The target is the DUF3848 domain-containing protein from Agathobacter rectalis.

Target sequence: MDENVIEIKKQVRKVIELLEQRIILEPNRPILKTLYDRYMKAEEIISSNEDISKIMISGGCRAYLDAFSDYMNPLLGEMDKAEKMLSNLKK

Starting nanobody, numbered sequentially along the chain: QVQLQESGGGLVQAGGSLRLSCKASGINSGFVRATWYRQAPGKERELVALIRSPDQSATVDSVKGRFTISRDNVQNTVYLEMNNLKPEDTAVYYCNAFLPGVPRMYWGQGTQVTVSS

In silico complex, binder last:
């Protein structure tokens, strides 16, 4: 497995864990569920060696900030890392 | 080899109850976390409940107060107790899990739940 693909897989899993922790605290926030579904699909795509262009996590940081104002939240930082890793892999 | 096996589905009248089980084989460390999803005919798969520890769990609004997720790490099993079932709960229910030190997630084969009115 390509080292860059291994790294984005680890990052995607980290985001999934943080989203689950947030969903436990705020189970009624639709944006958290939307982001969670996107990252779960991303993990499935990577694990199945599918075309990474099908991964739809871009724009997640923007969507988060449209619903929340806690820009120092670790979840936001980890999503930003995942989005940048994906952008680099698509080049 | 790790495998997840769902059981406990079936046909039940509206207002009835079922208890789904998801047993993991091929592990000796329990679950890091587990979730239940469902997929009704012609619809996208949707999250139903998740659990990370006995005190850290959640259910989605549509089933809140009716479904309870729990786990038994001695038996490597996660449960979904479903009460006051409604026809809109009809779906195939899947469990999904992450395990310690394993870089992939696992899905079960699904168990059918049918709620008649």
């Amino acid at each position: 497995m390509d080292e860059n693909v291994i790294e984005i897989k680890k990052q995607v899993r980290k985001v999934i864990e943080l989203l689950e922790q947030r969903i436990i605290l705020e189970p009624n926030r639709p944006i958290l569920k939307t982001l969670y579904d996107r990252y779960m699909k991303a993990e499935e795509i990577i694990s199945s060696n599918e075309d990474i262009s099908k991964i739809m996590i871009s724009g997640g940081c923007r969507a988060y900030l449209d619903a929340f104002s806690d820009y120092m939240n670790p979840l936001l930082g980890e999503m930003d890392k995942a989005e940048k890793m994906l952008s680099n892999l698509k080049k | 080899q790790v495998q997840l096996q769902e059981s406990g589905g079936g046909l039940v009248q509206a207002g009835g109850s079922l208890r789904l089980s998801c047993k993991a084989s091929g592990i000796n460390s329990g679950f890091v976390r587990a979730t239940w999803y469902r997929q009704a005919p012609g619809k996208e798969r949707e999250l139903v409940a998740l659990i990370r520890s006995p005190d850290q769990s959640a259910t989605v609004d549509s089933v809140k107060g009716r479904f309870t997720i729990s786990r038994d790490n001695v038996q490597n099993t996660v449960y979904l107790e479903m009460n006051n079932l409604k026809p809109e709960d009809t779906a195939v229910y899947y469990c999904n899990a992450f395990l310690p030190g394993v870089p992939r997630m696992y899905w079960g084969q699904g168990t059918q739940v049918t709620v008649s009115s």

All structures and binding changes described here are computed predictions, not experimental observations.

In the binder's CDR1, R33 lies against target E20 and forms a salt bridge with it. What does R33E do?

Predicted affinity decreases sharply relative to the parent, the best design so far, and no reliable binding pose emerges. Putting an acid opposite target E20 probably turns attraction into repulsion.

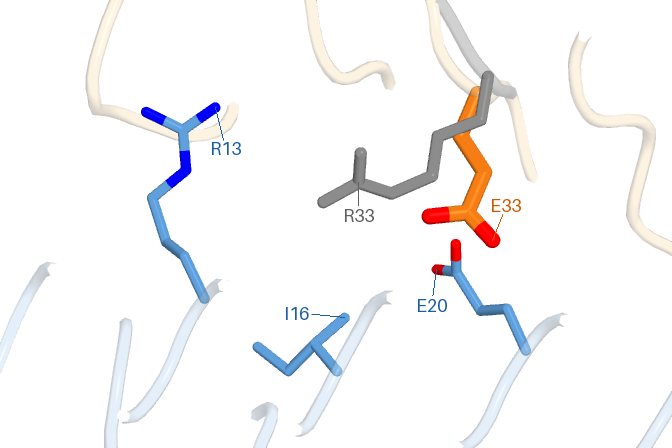
R33E overlaid on the parent's pose, with the old side chain gray, the new one orange and target R13, I16 and E20 blue. Here and below, any dashes link polar atoms that lie close in one sampled model; the discussion ignores those that don't recur across predictions.

Binder S57, in CDR2, only grazes target I24. How does S57V compare with the parent?

It ranks about the same and is not kept. V57 has no lasting target contact. Elsewhere, binder P103 gains a backbone hydrogen bond to target K9, while binder E44 loses its salt bridge to target K41 and binder R52 leaves target I24.

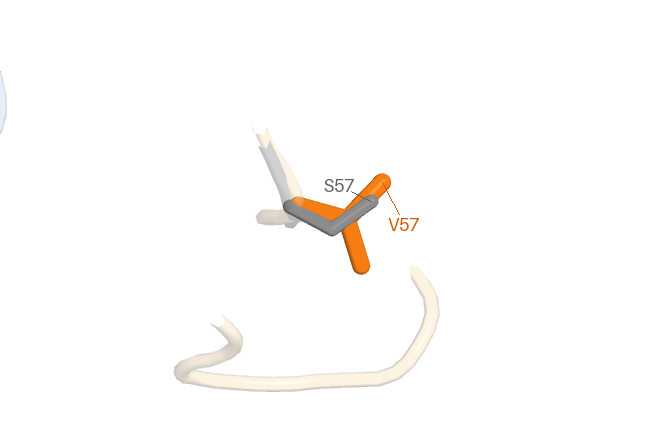
S57V, with the parent overlaid on the variant's pose and no target residue near enough to draw.

What if the same serine, at the edge of target I24, undergoes S57L?

This mutation is expected to hurt badly, and the binder's placement becomes uncertain. Leucine may be too long for a spot that tolerates valine, though the contacts do not establish this.

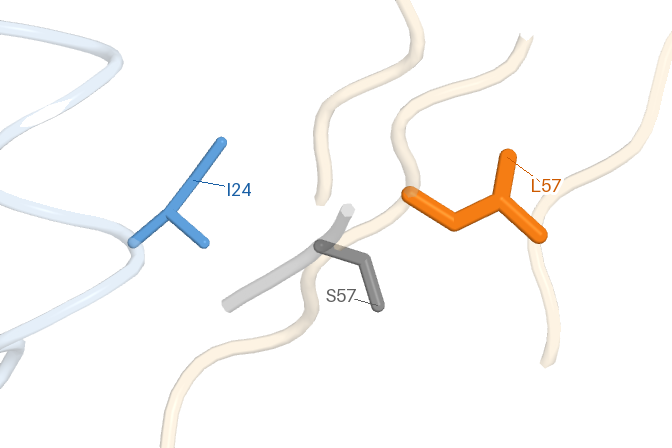
S57L beside target I24.

Binder L50, in CDR2, rests against target E20, I23 and I24. How does L50V fare?

The variant ranks lower and has no dependable pose. The shorter valine probably cannot reach as far into the hydrophobic patch at target I23 and I24.

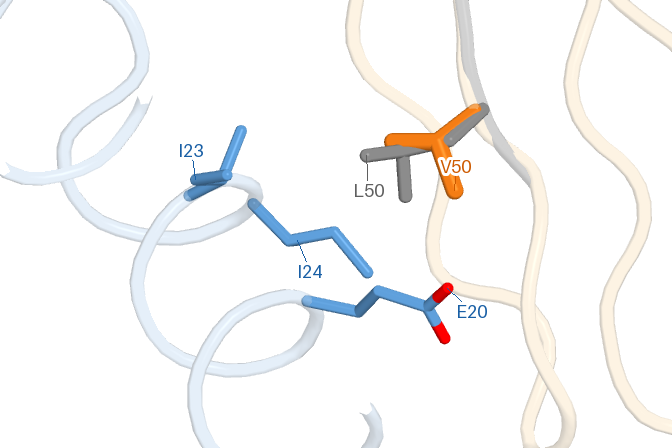
L50V overlaid on the parent's pose, with target E20, I23 and I24.

In CDR2, binder R52 forms a salt bridge with target E20 and touches Q21 and I24; in CDR3, M105 meets target M40 and E43. What follows from R52N/M105R?

The pair is predicted to diminish binding greatly. No convincing complex results, and the loss cannot be assigned to either mutation alone.

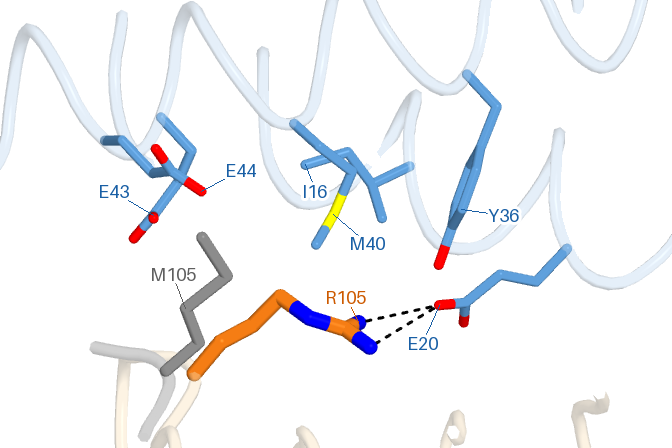
M105R with target I16, E20, Y36, M40, E43 and E44.

How does R33F, which puts an aromatic ring in place of the arginine paired with target E20, affect the design?

It ranks far lower, with no well-defined pose. Since both glutamate and phenylalanine fare poorly here, the positive charge probably matters more than bulk alone.

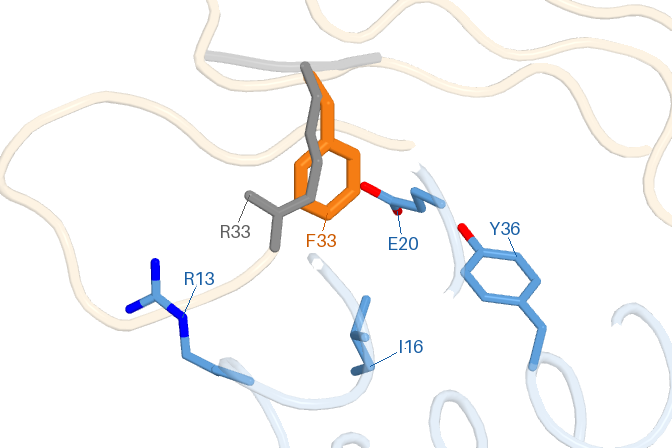
R33F overlaid on the parent's pose, with target R13, I16, E20 and Y36.

Binder M105 lies across target M40 and E43. What is the effect of M105L?

Predicted affinity decreases, and the binder cannot be placed reliably. Leucine is also hydrophobic, but its shorter, branched shape may fit this surface less well.

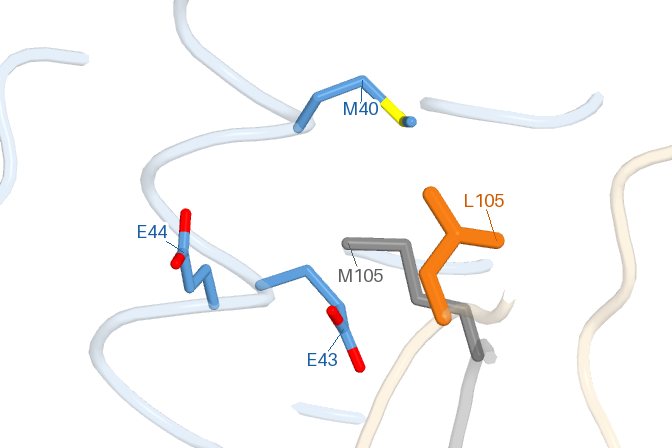
M105L with target M40, E43 and E44.

In CDR2, binder Q56 leans on target I24. What does Q56F bring?

It is expected to hurt. A ring might seem a natural partner for isoleucine, but without a trustworthy pose the contacts cannot explain the result.

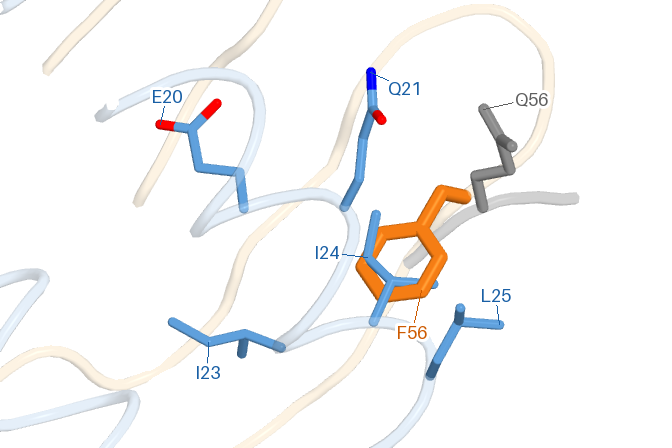
Q56F overlaid on the parent's pose, with target E20, Q21, I23, I24 and L25.

In CDR3, binder F98 touches target I16, and binder P103 makes a backbone hydrogen bond to target R13. How does F98R/P103A compare?

The pair is predicted to boost binding, and this variant becomes the parent. R98 forms a salt bridge with target E43, although it also lies against the like-charged target R13. A103 only brushes those two residues, and binder positions 102 and 103 both lose their backbone bonds to R13. The new charge pair may outweigh these costs, but neither mutation is tested alone.

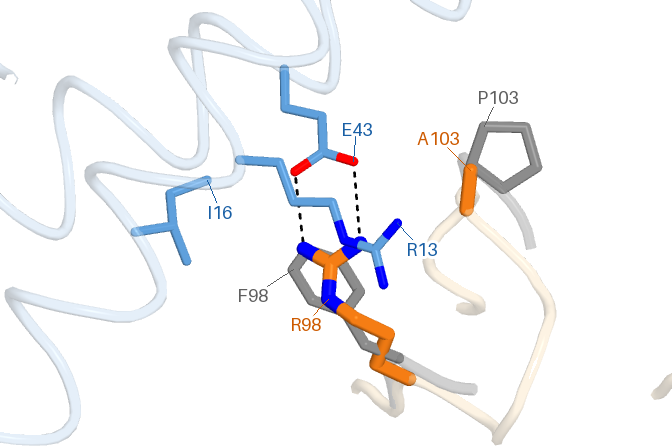
F98R/P103A with target R13, I16 and E43.

In this parent, binder M105 still contacts target M40 and E43. What happens with M105R by itself?

Predicted affinity increases, and the mutation is carried forward. R105 keeps contact with target M40, adding a salt bridge to E20 and a backbone hydrogen bond to E43. Binder R33 switches from target E20 to E17, binder T35 and Y37 engage target Y36, and binder Q56 leaves target I24. Arginine seems to offer methionine's reach plus a charge suited to this acidic face. The earlier loss with R52N/M105R may therefore reflect R52N or the different parent.

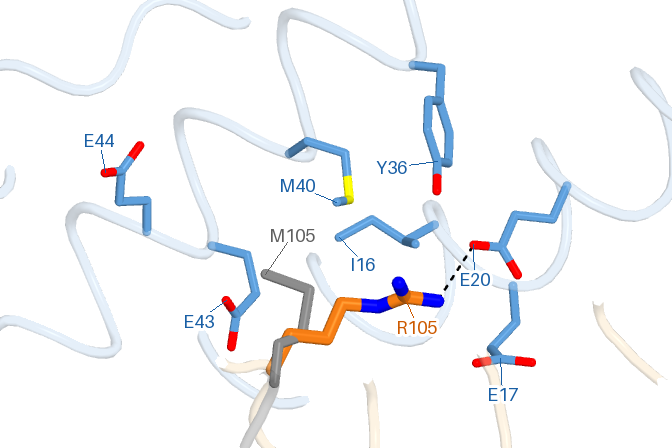
M105R with target I16, E17, E20, Y36, M40, E43 and E44.

In CDR3, binder N96 sits against target M40, while binder A103 skims target R13. What does N96M/A103E do?

The combination is expected to hurt severely and yields no reliable pose. Crowding near target M40 is one possibility, but the added acid could also be responsible.

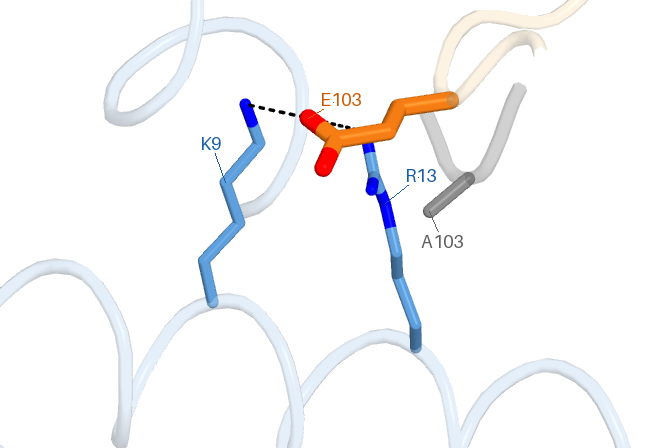
A103E with target K9 and R13.

Binder T59, in CDR2, lightly touches target P27, and binder N96 meets target M40. Where does T59H/N96G rank?

It ranks far lower, with its placement unresolved. Glycine may give up useful packing or loosen CDR3, though its effect cannot be separated from the histidine's.

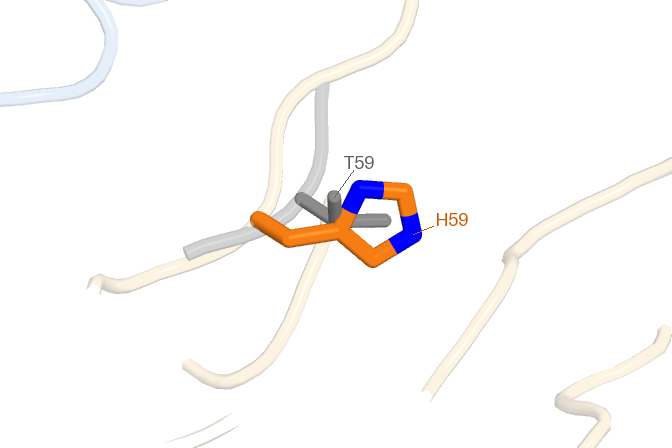
T59H, with no target residue near enough to draw.

Binder R52 now forms salt bridges with target E17 and E20 and lies along E20, Q21 and I24. What comes of R52I?

The mutation is expected to help and joins the parent. I52 gives up the salt bridges but retains the packing. Binder R33 regains its bridge to target E20 and adds packing and a hydrogen bond to the backbone of E17, while binder V60 loses touch with target K33. Isoleucine plausibly suits target I24 while freeing the nearby acids for binder R33.

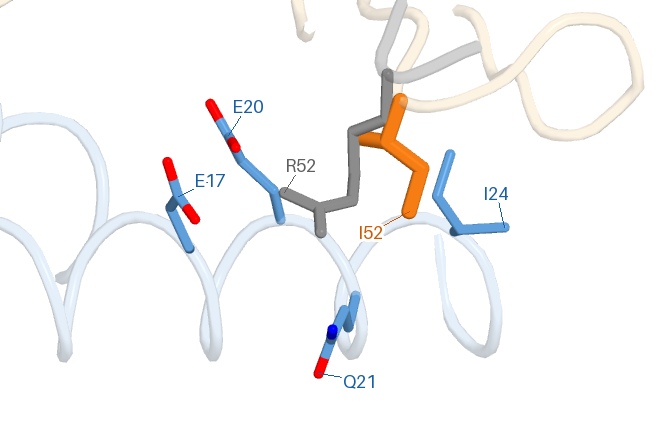
R52I with target E17, E20, Q21 and I24.

Binder A103 makes only glancing contact with target R13. How does A103D fare?

It ranks lower, even though D103 makes a backbone hydrogen bond to target R13. No salt bridge appears, so the acid may pay a cost for shedding water with little return.

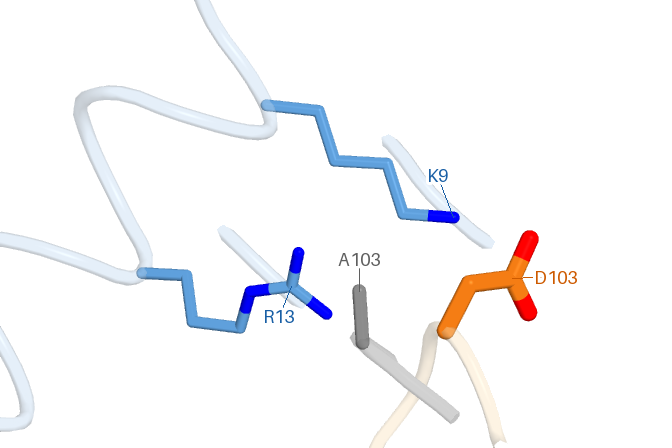
A103D with target K9 and R13.

Next door in CDR3, binder V102 has no consistent target contact. What does V102E do?

It is predicted to diminish binding. E102 finds no steady partner either, and binder R105 loses its backbone bond to target E43, which suggests an indirect effect on the loop.

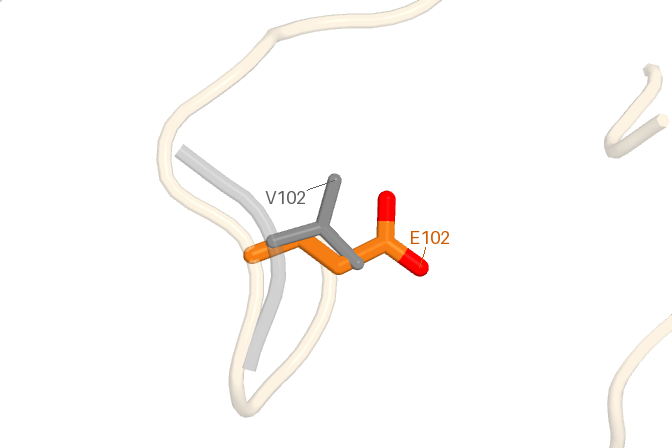
V102E, with no target residue close enough to show.

Binder R105 touches target I16, M40 and E43, with a salt bridge to E20 and a backbone bond to E43. What follows from R105Q?

Predicted affinity decreases steeply. Q105 retains only the contact with target M40. Binder R33 loosens its hold on target E17, and binder T35 loses its bond to target Y36, despite some new packing elsewhere. Glutamine probably lacks the length and charge to span this site.

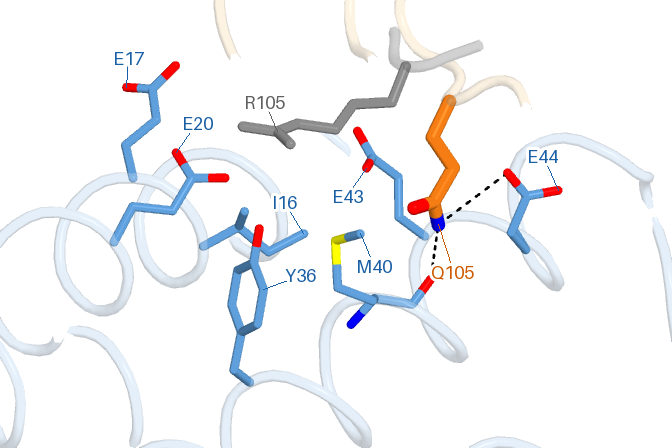
R105Q with target I16, E17, E20, Y36, M40, E43 and E44.

Binder I52 nestles against target E20, Q21 and I24. How does I52M compare?

It ranks far lower, yet M52 touches the same residues. Binder R105 trades its backbone bond to target E43 for a salt bridge with E17, and binder V60 returns to target K33. Isoleucine's compact, branched shape may matter, but these contacts do not explain so large a drop.

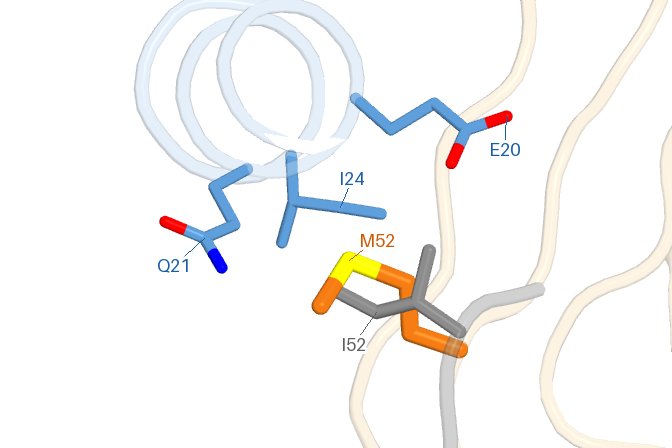
I52M with target E20, Q21 and I24.

In CDR1, binder G30 makes no sustained contact with the target. What is the effect of G30N?

Predicted affinity is essentially unchanged, and the parent stays. N30 also lacks a steady partner, which may explain the tolerance, although binder R98 loses its packing against target E17.

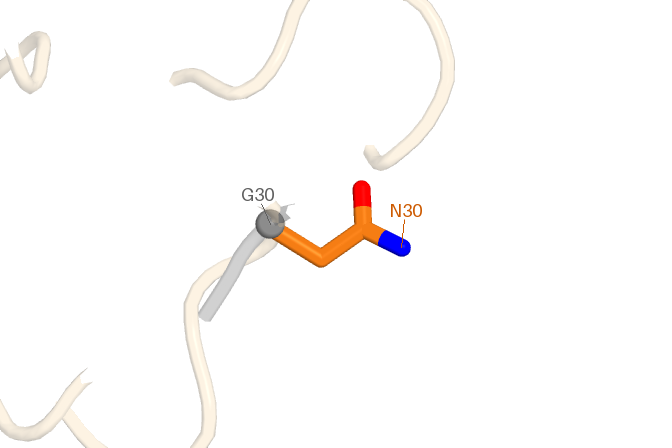
G30N, with no target residue close enough to show.

Binder I52 contacts target E20, Q21 and I24, while binder A103 grazes target R13. What does I52N/A103D do?

The pair is predicted to diminish binding greatly and gives no credible pose. A103D is already unfavorable alone, and a small polar asparagine probably adds to the loss by covering target I24 poorly.

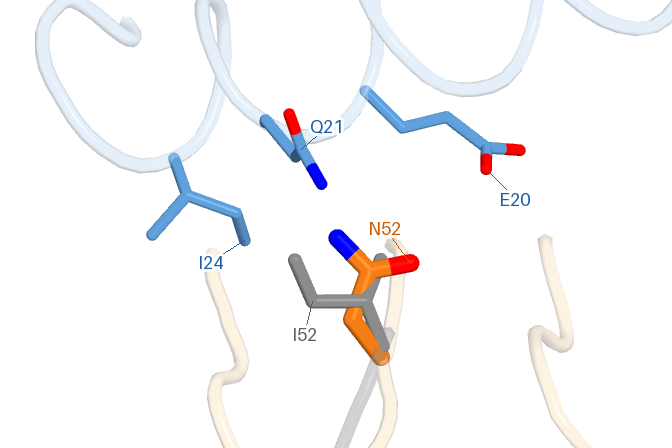
I52N overlaid on the parent's pose, with target E20, Q21 and I24.

The best design overall carries R52I/F98R/P103A/M105R. It ranks far higher than the starting nanobody, and its interface is predicted with confidence.

Final sequence: QVQLQESGGGLVQAGGSLRLSCKASGINSGFVRATWYRQAPGKERELVALIISPDQSATVDSVKGRFTISRDNVQNTVYLEMNNLKPEDTAVYYCNARLPGVARRYWGQGTQVTVSS

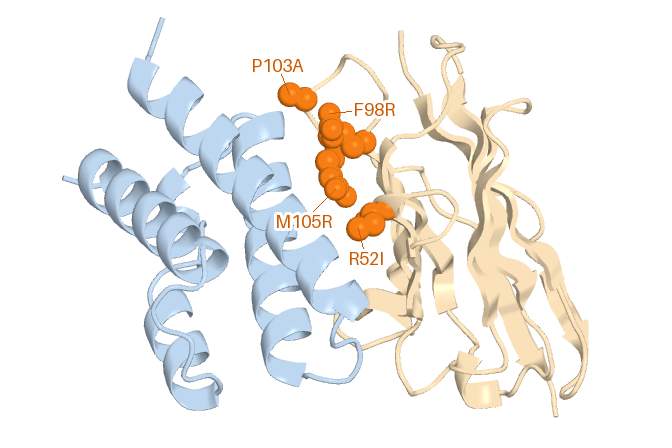
The final complex, with the target pale blue, the binder pale orange and the R52I/F98R/P103A/M105R side chains as orange spheres.

The predictions favor a binder that meets the target's acidic helical face with long, positive side chains. Binder R33 pairs with target E17 and E20, and binder R98, introduced together with A103, pairs with target E17. Binder R105 reaches target E20 while lying across I16, M40 and E43. The hydrophobic patch around target I23 and I24 favors particular shapes: leucine at binder position 50 and isoleucine at 52, supported by A58. Around this core, binder T35, Y37 and L47 meet target Y36, binder N96 and W107 cover target M40, and binder R45 pairs with target E44.

The predictions argue against replacing binder R33 or R105, shortening L50, or putting methionine at 52. They also disfavor phenylalanine at 56, leucine at 57 and acids at 102 or 103, despite the basic target R13 nearby. Asparagine at binder position 52 and replacements for N96 look risky too, though they are tested only alongside other mutations.